A glutamate sits in the middle of this site, on a helix that also carries other acidic side chains and a stretch of nonpolar ones. It belongs to the target, a DUF3293 domain-containing protein from Caballeronia, which a 91-residue minibinder meets with its third and fourth helices. Every structure and binding effect here is computed, and none is measured.

Target: MNPLFPVHSIPVETLAAYRSAIYRIDDEPPIDMMIDTRNDAAASLLARHDVTGAVFVTAFNPFGRTLEQDENATRQQALAALVAQTGLHALPGAGIDPKGAWKAETSLLVLGADKETADELMIAFEQNAVVILDADGVPRLRLHPRYRHA

Starting binder: MEKIKELALEILEAAQKGEKEKADKLFEEAKEEVKKLGLDAKGEDSMILELFQHIEEKAADIDEKVKEDFHIQMAGFLIIEKIERQARRRR

That glutamate is the target's E120. Each mutant is made from the best design so far and compared with it.

Were the binder to carry D45Y, how would it fare against the target?

Result: Likely on par with the start, which stays in place. On binder helix 3, D45 lies near the target's like-charged E116, D119 and E120. Tyrosine removes that charge and rests against the target's I123 and P145, but these apparently friendlier contacts bring no predicted gain.

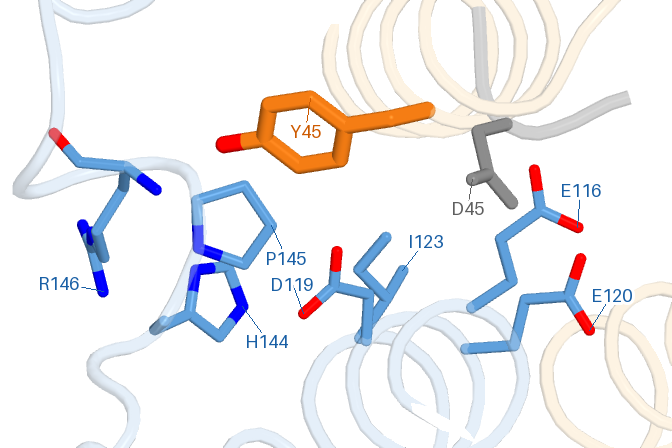
D45Y, with the old side chain in gray, the new one in orange and target residues, including E116, D119, E120, I123 and P145, in blue. Here and below, any dashes link polar atoms that lie close in one sampled model; the text follows the consensus of the predictions, so the two can differ.

How would you describe the impact of F52Y on binding?

Result: Strongly positive, most likely, and F52Y is carried forward. This helix 3 ring keeps its contact with the target's I123 and trades F5 for H144. The binder shifts, bringing its H71 against the target's I123 and moving its E44 and D45 away from the target's E120. The added hydroxyl may suit a partly polar edge of the site.

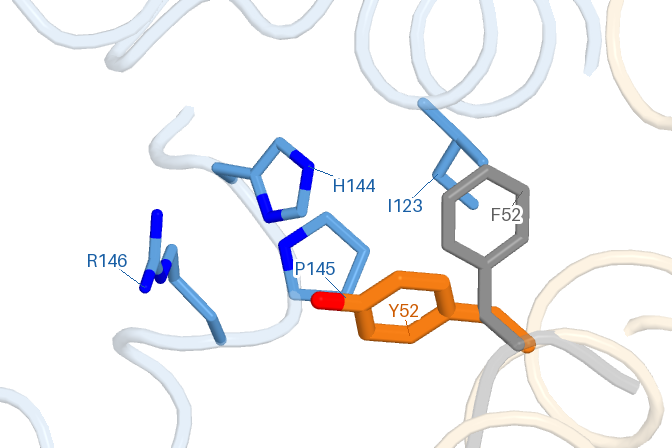
F52Y near target I123, H144, P145 and R146, with the old binder laid onto the new pose.

How would binding shift if the binder took on H71L?

Result: It would likely weaken. From helix 4, histidine lies against the target's I123 and A124, whereas leucine only grazes A124. A flat ring may fit this spot better than a branched chain, even a more hydrophobic one.

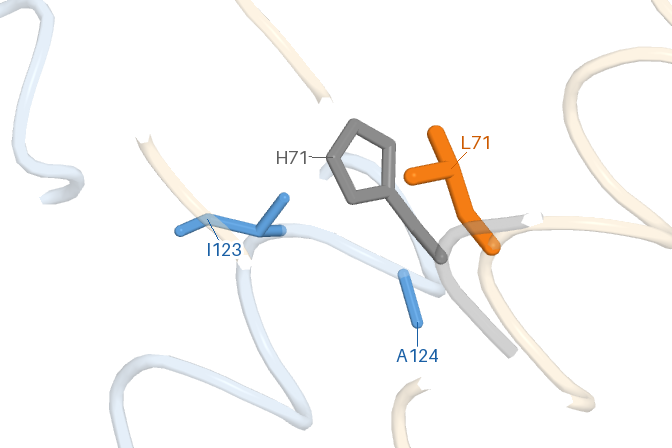
H71L beside target I123 and A124.

Is the L78H mutant a stronger binder than the best design so far, or a weaker one?

Result: A much weaker one, by prediction. L78 on binder helix 4 leans on the target's E120, and with histidine there, no reliable bound arrangement emerges. Glutamate has a hydrocarbon stem beneath its charged tip, which leucine may cover better than a polar ring can.

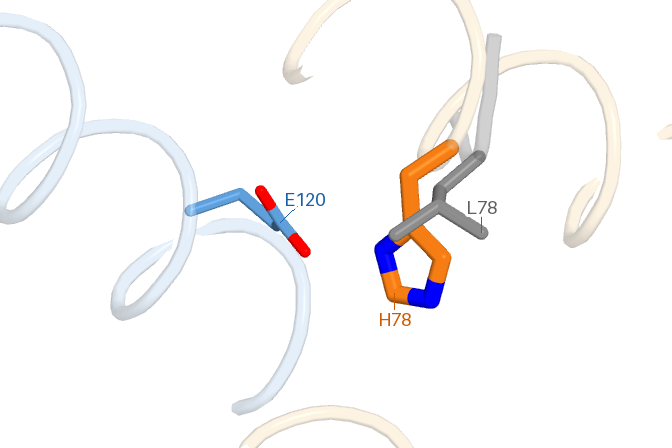
L78H beside target E120.

Good or bad for binding: E56D?

Result: Predicted to be very bad. Neither side chain makes a lasting target contact from this helix 3 position, yet the binder moves and its Y52 leaves the target's H144. Local contacts don't explain the loss, though aspartate's poorer fit in helices could contribute.

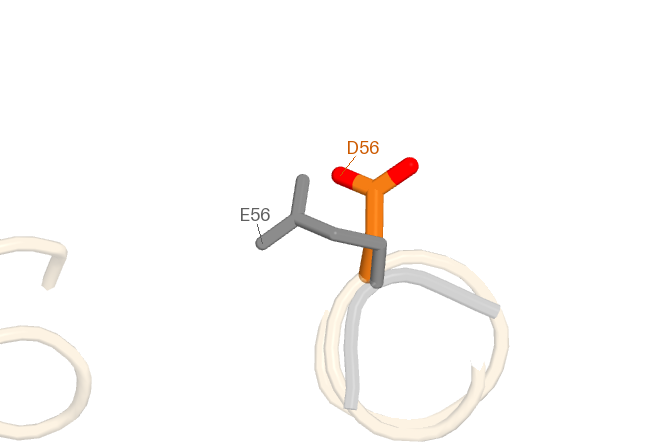
E56D, with the old binder laid onto the new pose and no target residue close enough to draw.

Any binding penalty or bonus from I48F?

Result: A predicted bonus, so I48F joins F52Y in the best design so far. On helix 3, isoleucine contacts the target's D119, E120 and I123, while phenylalanine covers E120, I123 and A124. The pose adjusts, bringing the binder's A41 and D45 against the target's E116. The broad ring plausibly makes better use of the nonpolar part of the target helix.

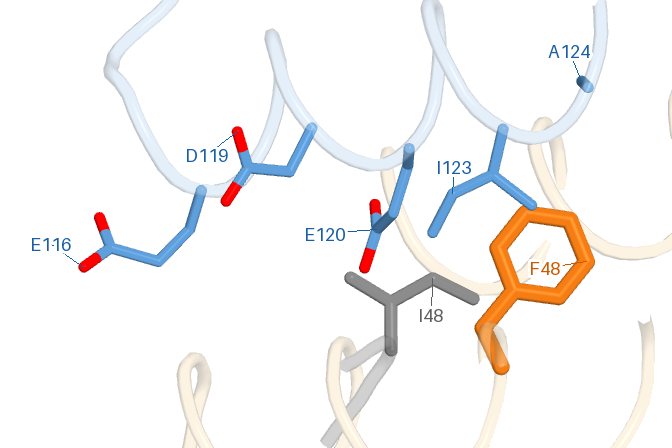
I48F among target E116, D119, E120, I123 and A124.

Were the binder to carry K82M, how would it compare with the best design so far?

Result: Likely far worse. K82 on binder helix 4 lies along the target's E116 and E120 and forms a salt bridge with E120. Methionine offers a long chain without the charge, and the mutant cannot be placed on the target with confidence. That suggests the charge matters here.

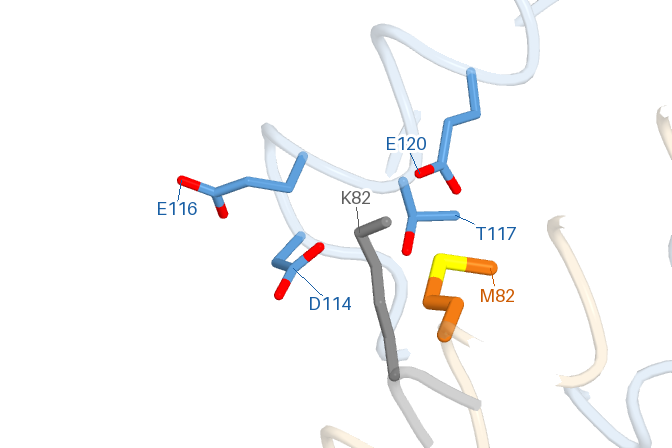
K82M near target D114, E116, T117 and E120, with the mutant laid onto the earlier design's pose.

What impact would I72F have on binding?

Result: A strongly negative one, most likely. Isoleucine on helix 4 nestles against the target's L82 and F125. Phenylalanine keeps F125 but exchanges L82 for A124, and the binder repositions. Both side chains are hydrophobic, so the trouble is probably size or shape.

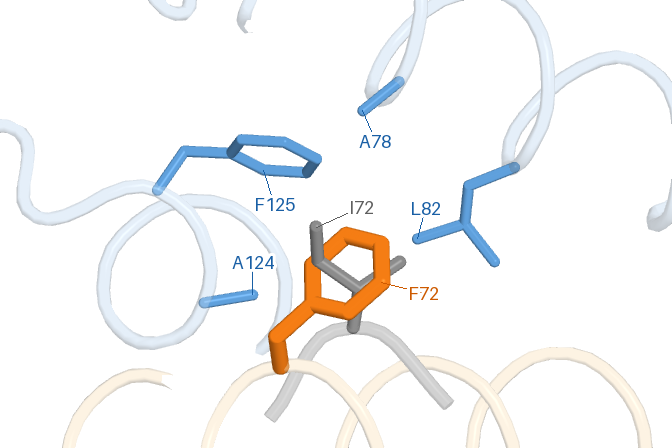
I72F among target A78, L82, A124 and F125.

How would binding change with K82I?

Result: It would likely weaken sharply. Isoleucine cannot replace lysine's salt bridge to the target's E120, and the mutant has no convincing modelled pose. As with methionine, a neutral, greasy side chain seems a poor partner for this acidic patch.

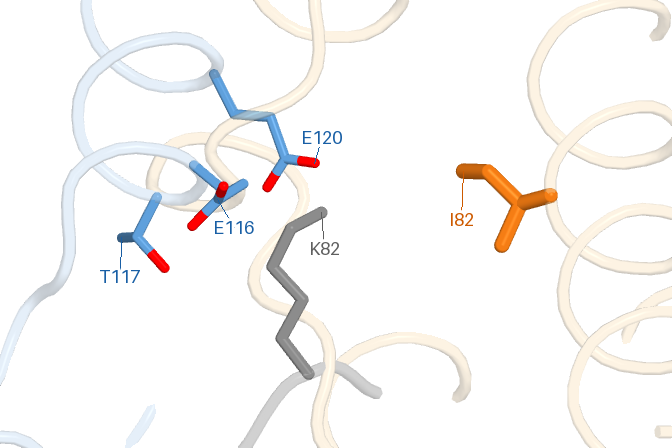
K82I near target E116, T117 and E120, with the mutant laid onto the earlier design's pose.

Which better describes the I80S mutant: a stronger binder or a weaker one?

Result: A weaker one, as modelled. I80 on binder helix 4 sits against the target's Q85 and T86, which serine hardly reaches. The binder's K82 also loses its packing against the target's E116 and E120, though it gains a hydrogen bond to T117. Serine's polarity, or its modest tendency to form helices, may be the cost.

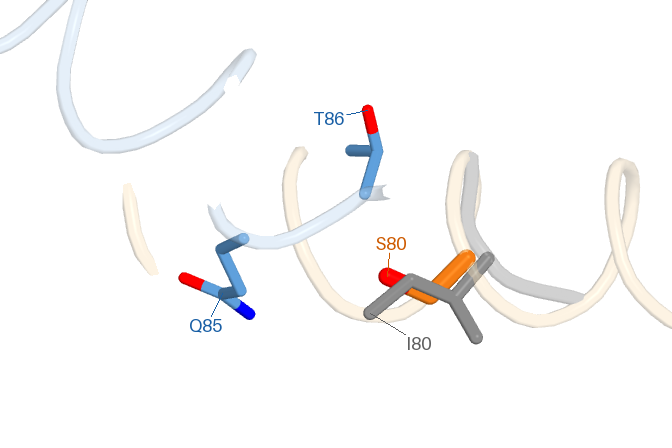
I80S beside target Q85 and T86.

Is G76N good or bad for binding?

Result: Very bad, most likely. Glycine on helix 4 just brushes the target's L82. Asparagine presses against it and hydrogen bonds to the target's Q85, while the binder's A41 loses touch with the target's E116. New contacts need not mean a better fit, and glycine may be what lets the helices approach comfortably.

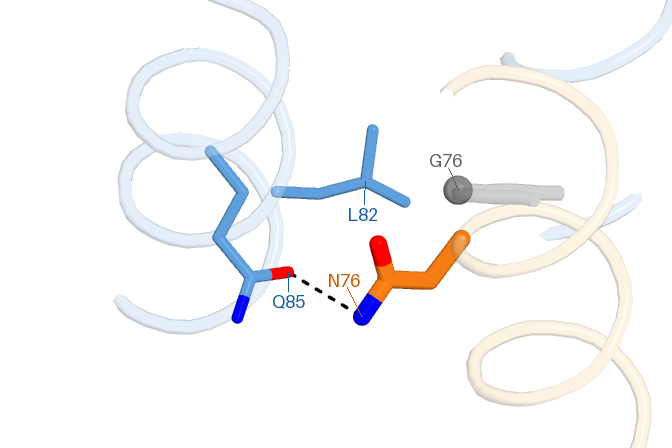
G76N beside target L82 and Q85.

Does K82R bring a binding penalty or a bonus?

Result: Neither is predicted, and lysine stays. Arginine gives up lysine's packing against the target's E116 and E120 but preserves the salt bridge to E120. Set beside methionine and isoleucine, it points to positive charge as the feature this position needs.

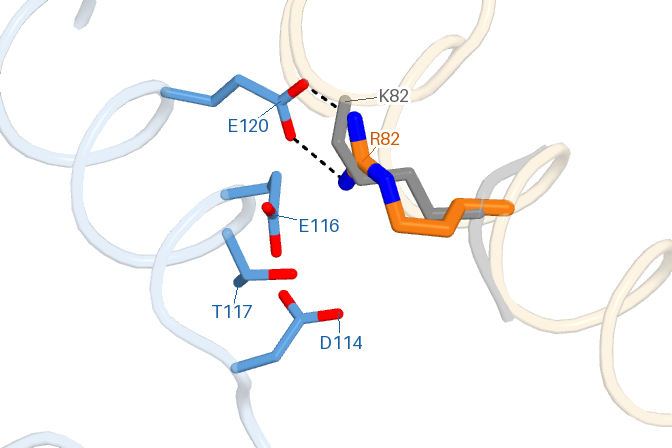
K82R among target D114, E116, T117 and E120.

Were the binder to carry D45V, how would it fare?

Result: Likely better, and D45V is kept alongside I48F and F52Y. Aspartate touches the target's E116 and E120 while holding a negative charge near D119 and E120. Valine fits against all three and P145 without that repulsion, and the binder's K82 gains a salt bridge to the target's D114. Tyrosine also removed the charge, to no benefit, so compact shape may matter too, although tyrosine was tried before the other two substitutions were present.

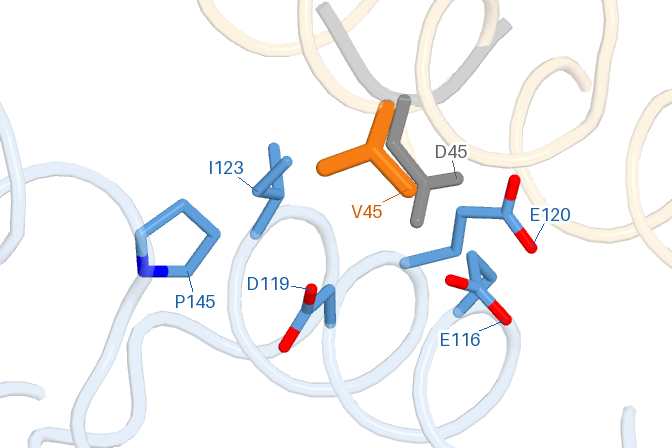
D45V among target E116, D119, E120, I123 and P145.

How would you describe the effect of Y52H on binding?

Result: Negligible, most likely, so tyrosine remains. In the best design so far, Y52 contacts the target's I123 and E126 and hydrogen bonds to E126. Histidine does the same. A ring with a polar group appears to be the useful feature, which would also explain why phenylalanine does less well.

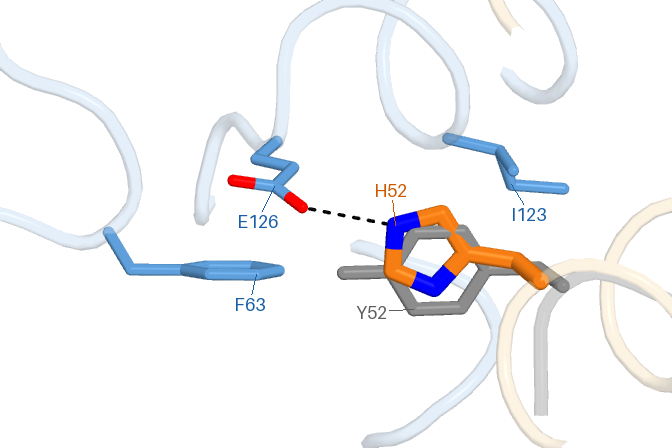
Y52H near target F63, I123 and E126.

How would binding shift if the binder took on I80A?

Result: It would probably not shift, and isoleucine is retained. Alanine all but loses the contact with the target's T86, which the binder's I83 picks up. Bulk at position 80 therefore looks dispensable here. Alanine is nonpolar and favors helices, which may separate it from serine, though serine was tried without D45V.

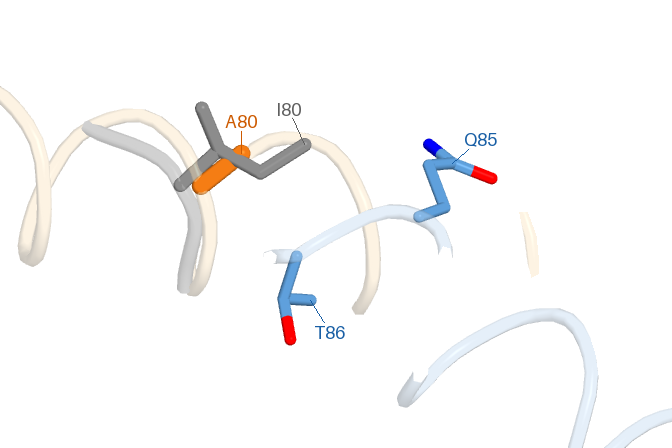
I80A beside target Q85 and T86.

Does Q53W make a stronger binder or a weaker one?

Result: Neither; it is predicted to bind about equally well and is not kept. Glutamine on helix 3 only skims the target's R146, whereas tryptophan spreads across F5, H8 and R146. Meanwhile the binder's V45 and L49 lose their contacts with the target's P145 and R146, respectively, so gains and losses may cancel.

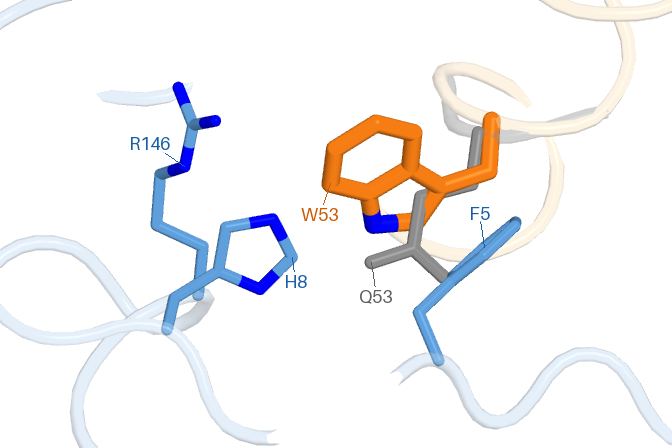
Q53W beside target F5, H8 and R146.

The best design overall is D45V/I48F/F52Y. It has a confidently modelled interface and is predicted to bind far better than the start.

Final binder: MEKIKELALEILEAAQKGEKEKADKLFEEAKEEVKKLGLDAKGEVSMFLELYQHIEEKAADIDEKVKEDFHIQMAGFLIIEKIERQARRRR

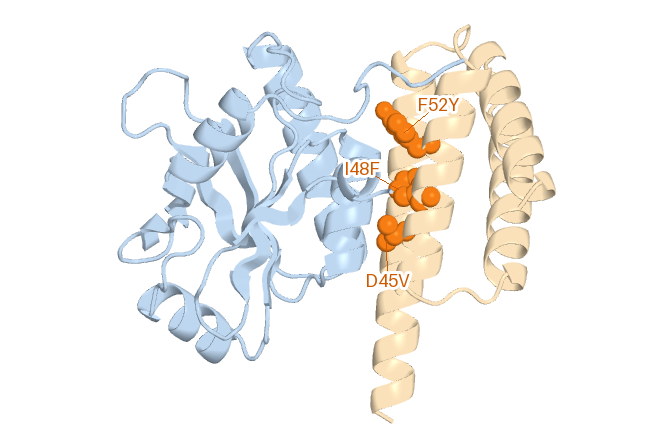
The whole final complex, with the target in pale blue, the binder in pale orange and the D45V/I48F/F52Y side chains as orange spheres.

The predictions favor a binder that covers the target helix around E120 and I123 from both sides. On binder helix 3, that means a compact, uncharged valine at 45 beside the acidic cluster, a phenylalanine at 48 reaching the target's I123 and A124, and a ring at 52 that can hydrogen bond to the target's E126, either tyrosine or histidine.

On binder helix 4, they favor a positive charge at 82, lysine or arginine, paired with the target's E120. They also favor keeping histidine at 71, isoleucine at 72, glycine at 76 and leucine at 78. The binder's I79 lies across the target's T86, T117, E120 and L121, though no mutant tests it, and position 80 accepts isoleucine or alanine.

The predictions argue against neutral hydrophobic side chains at binder position 82, extra bulk at 72 or 76, leucine at 71, and polar replacements such as histidine at 78 or serine at 80. Even shortening the binder's E56 to aspartate is costly in the computed complex, so a position with no lasting target contact is not automatically free to change.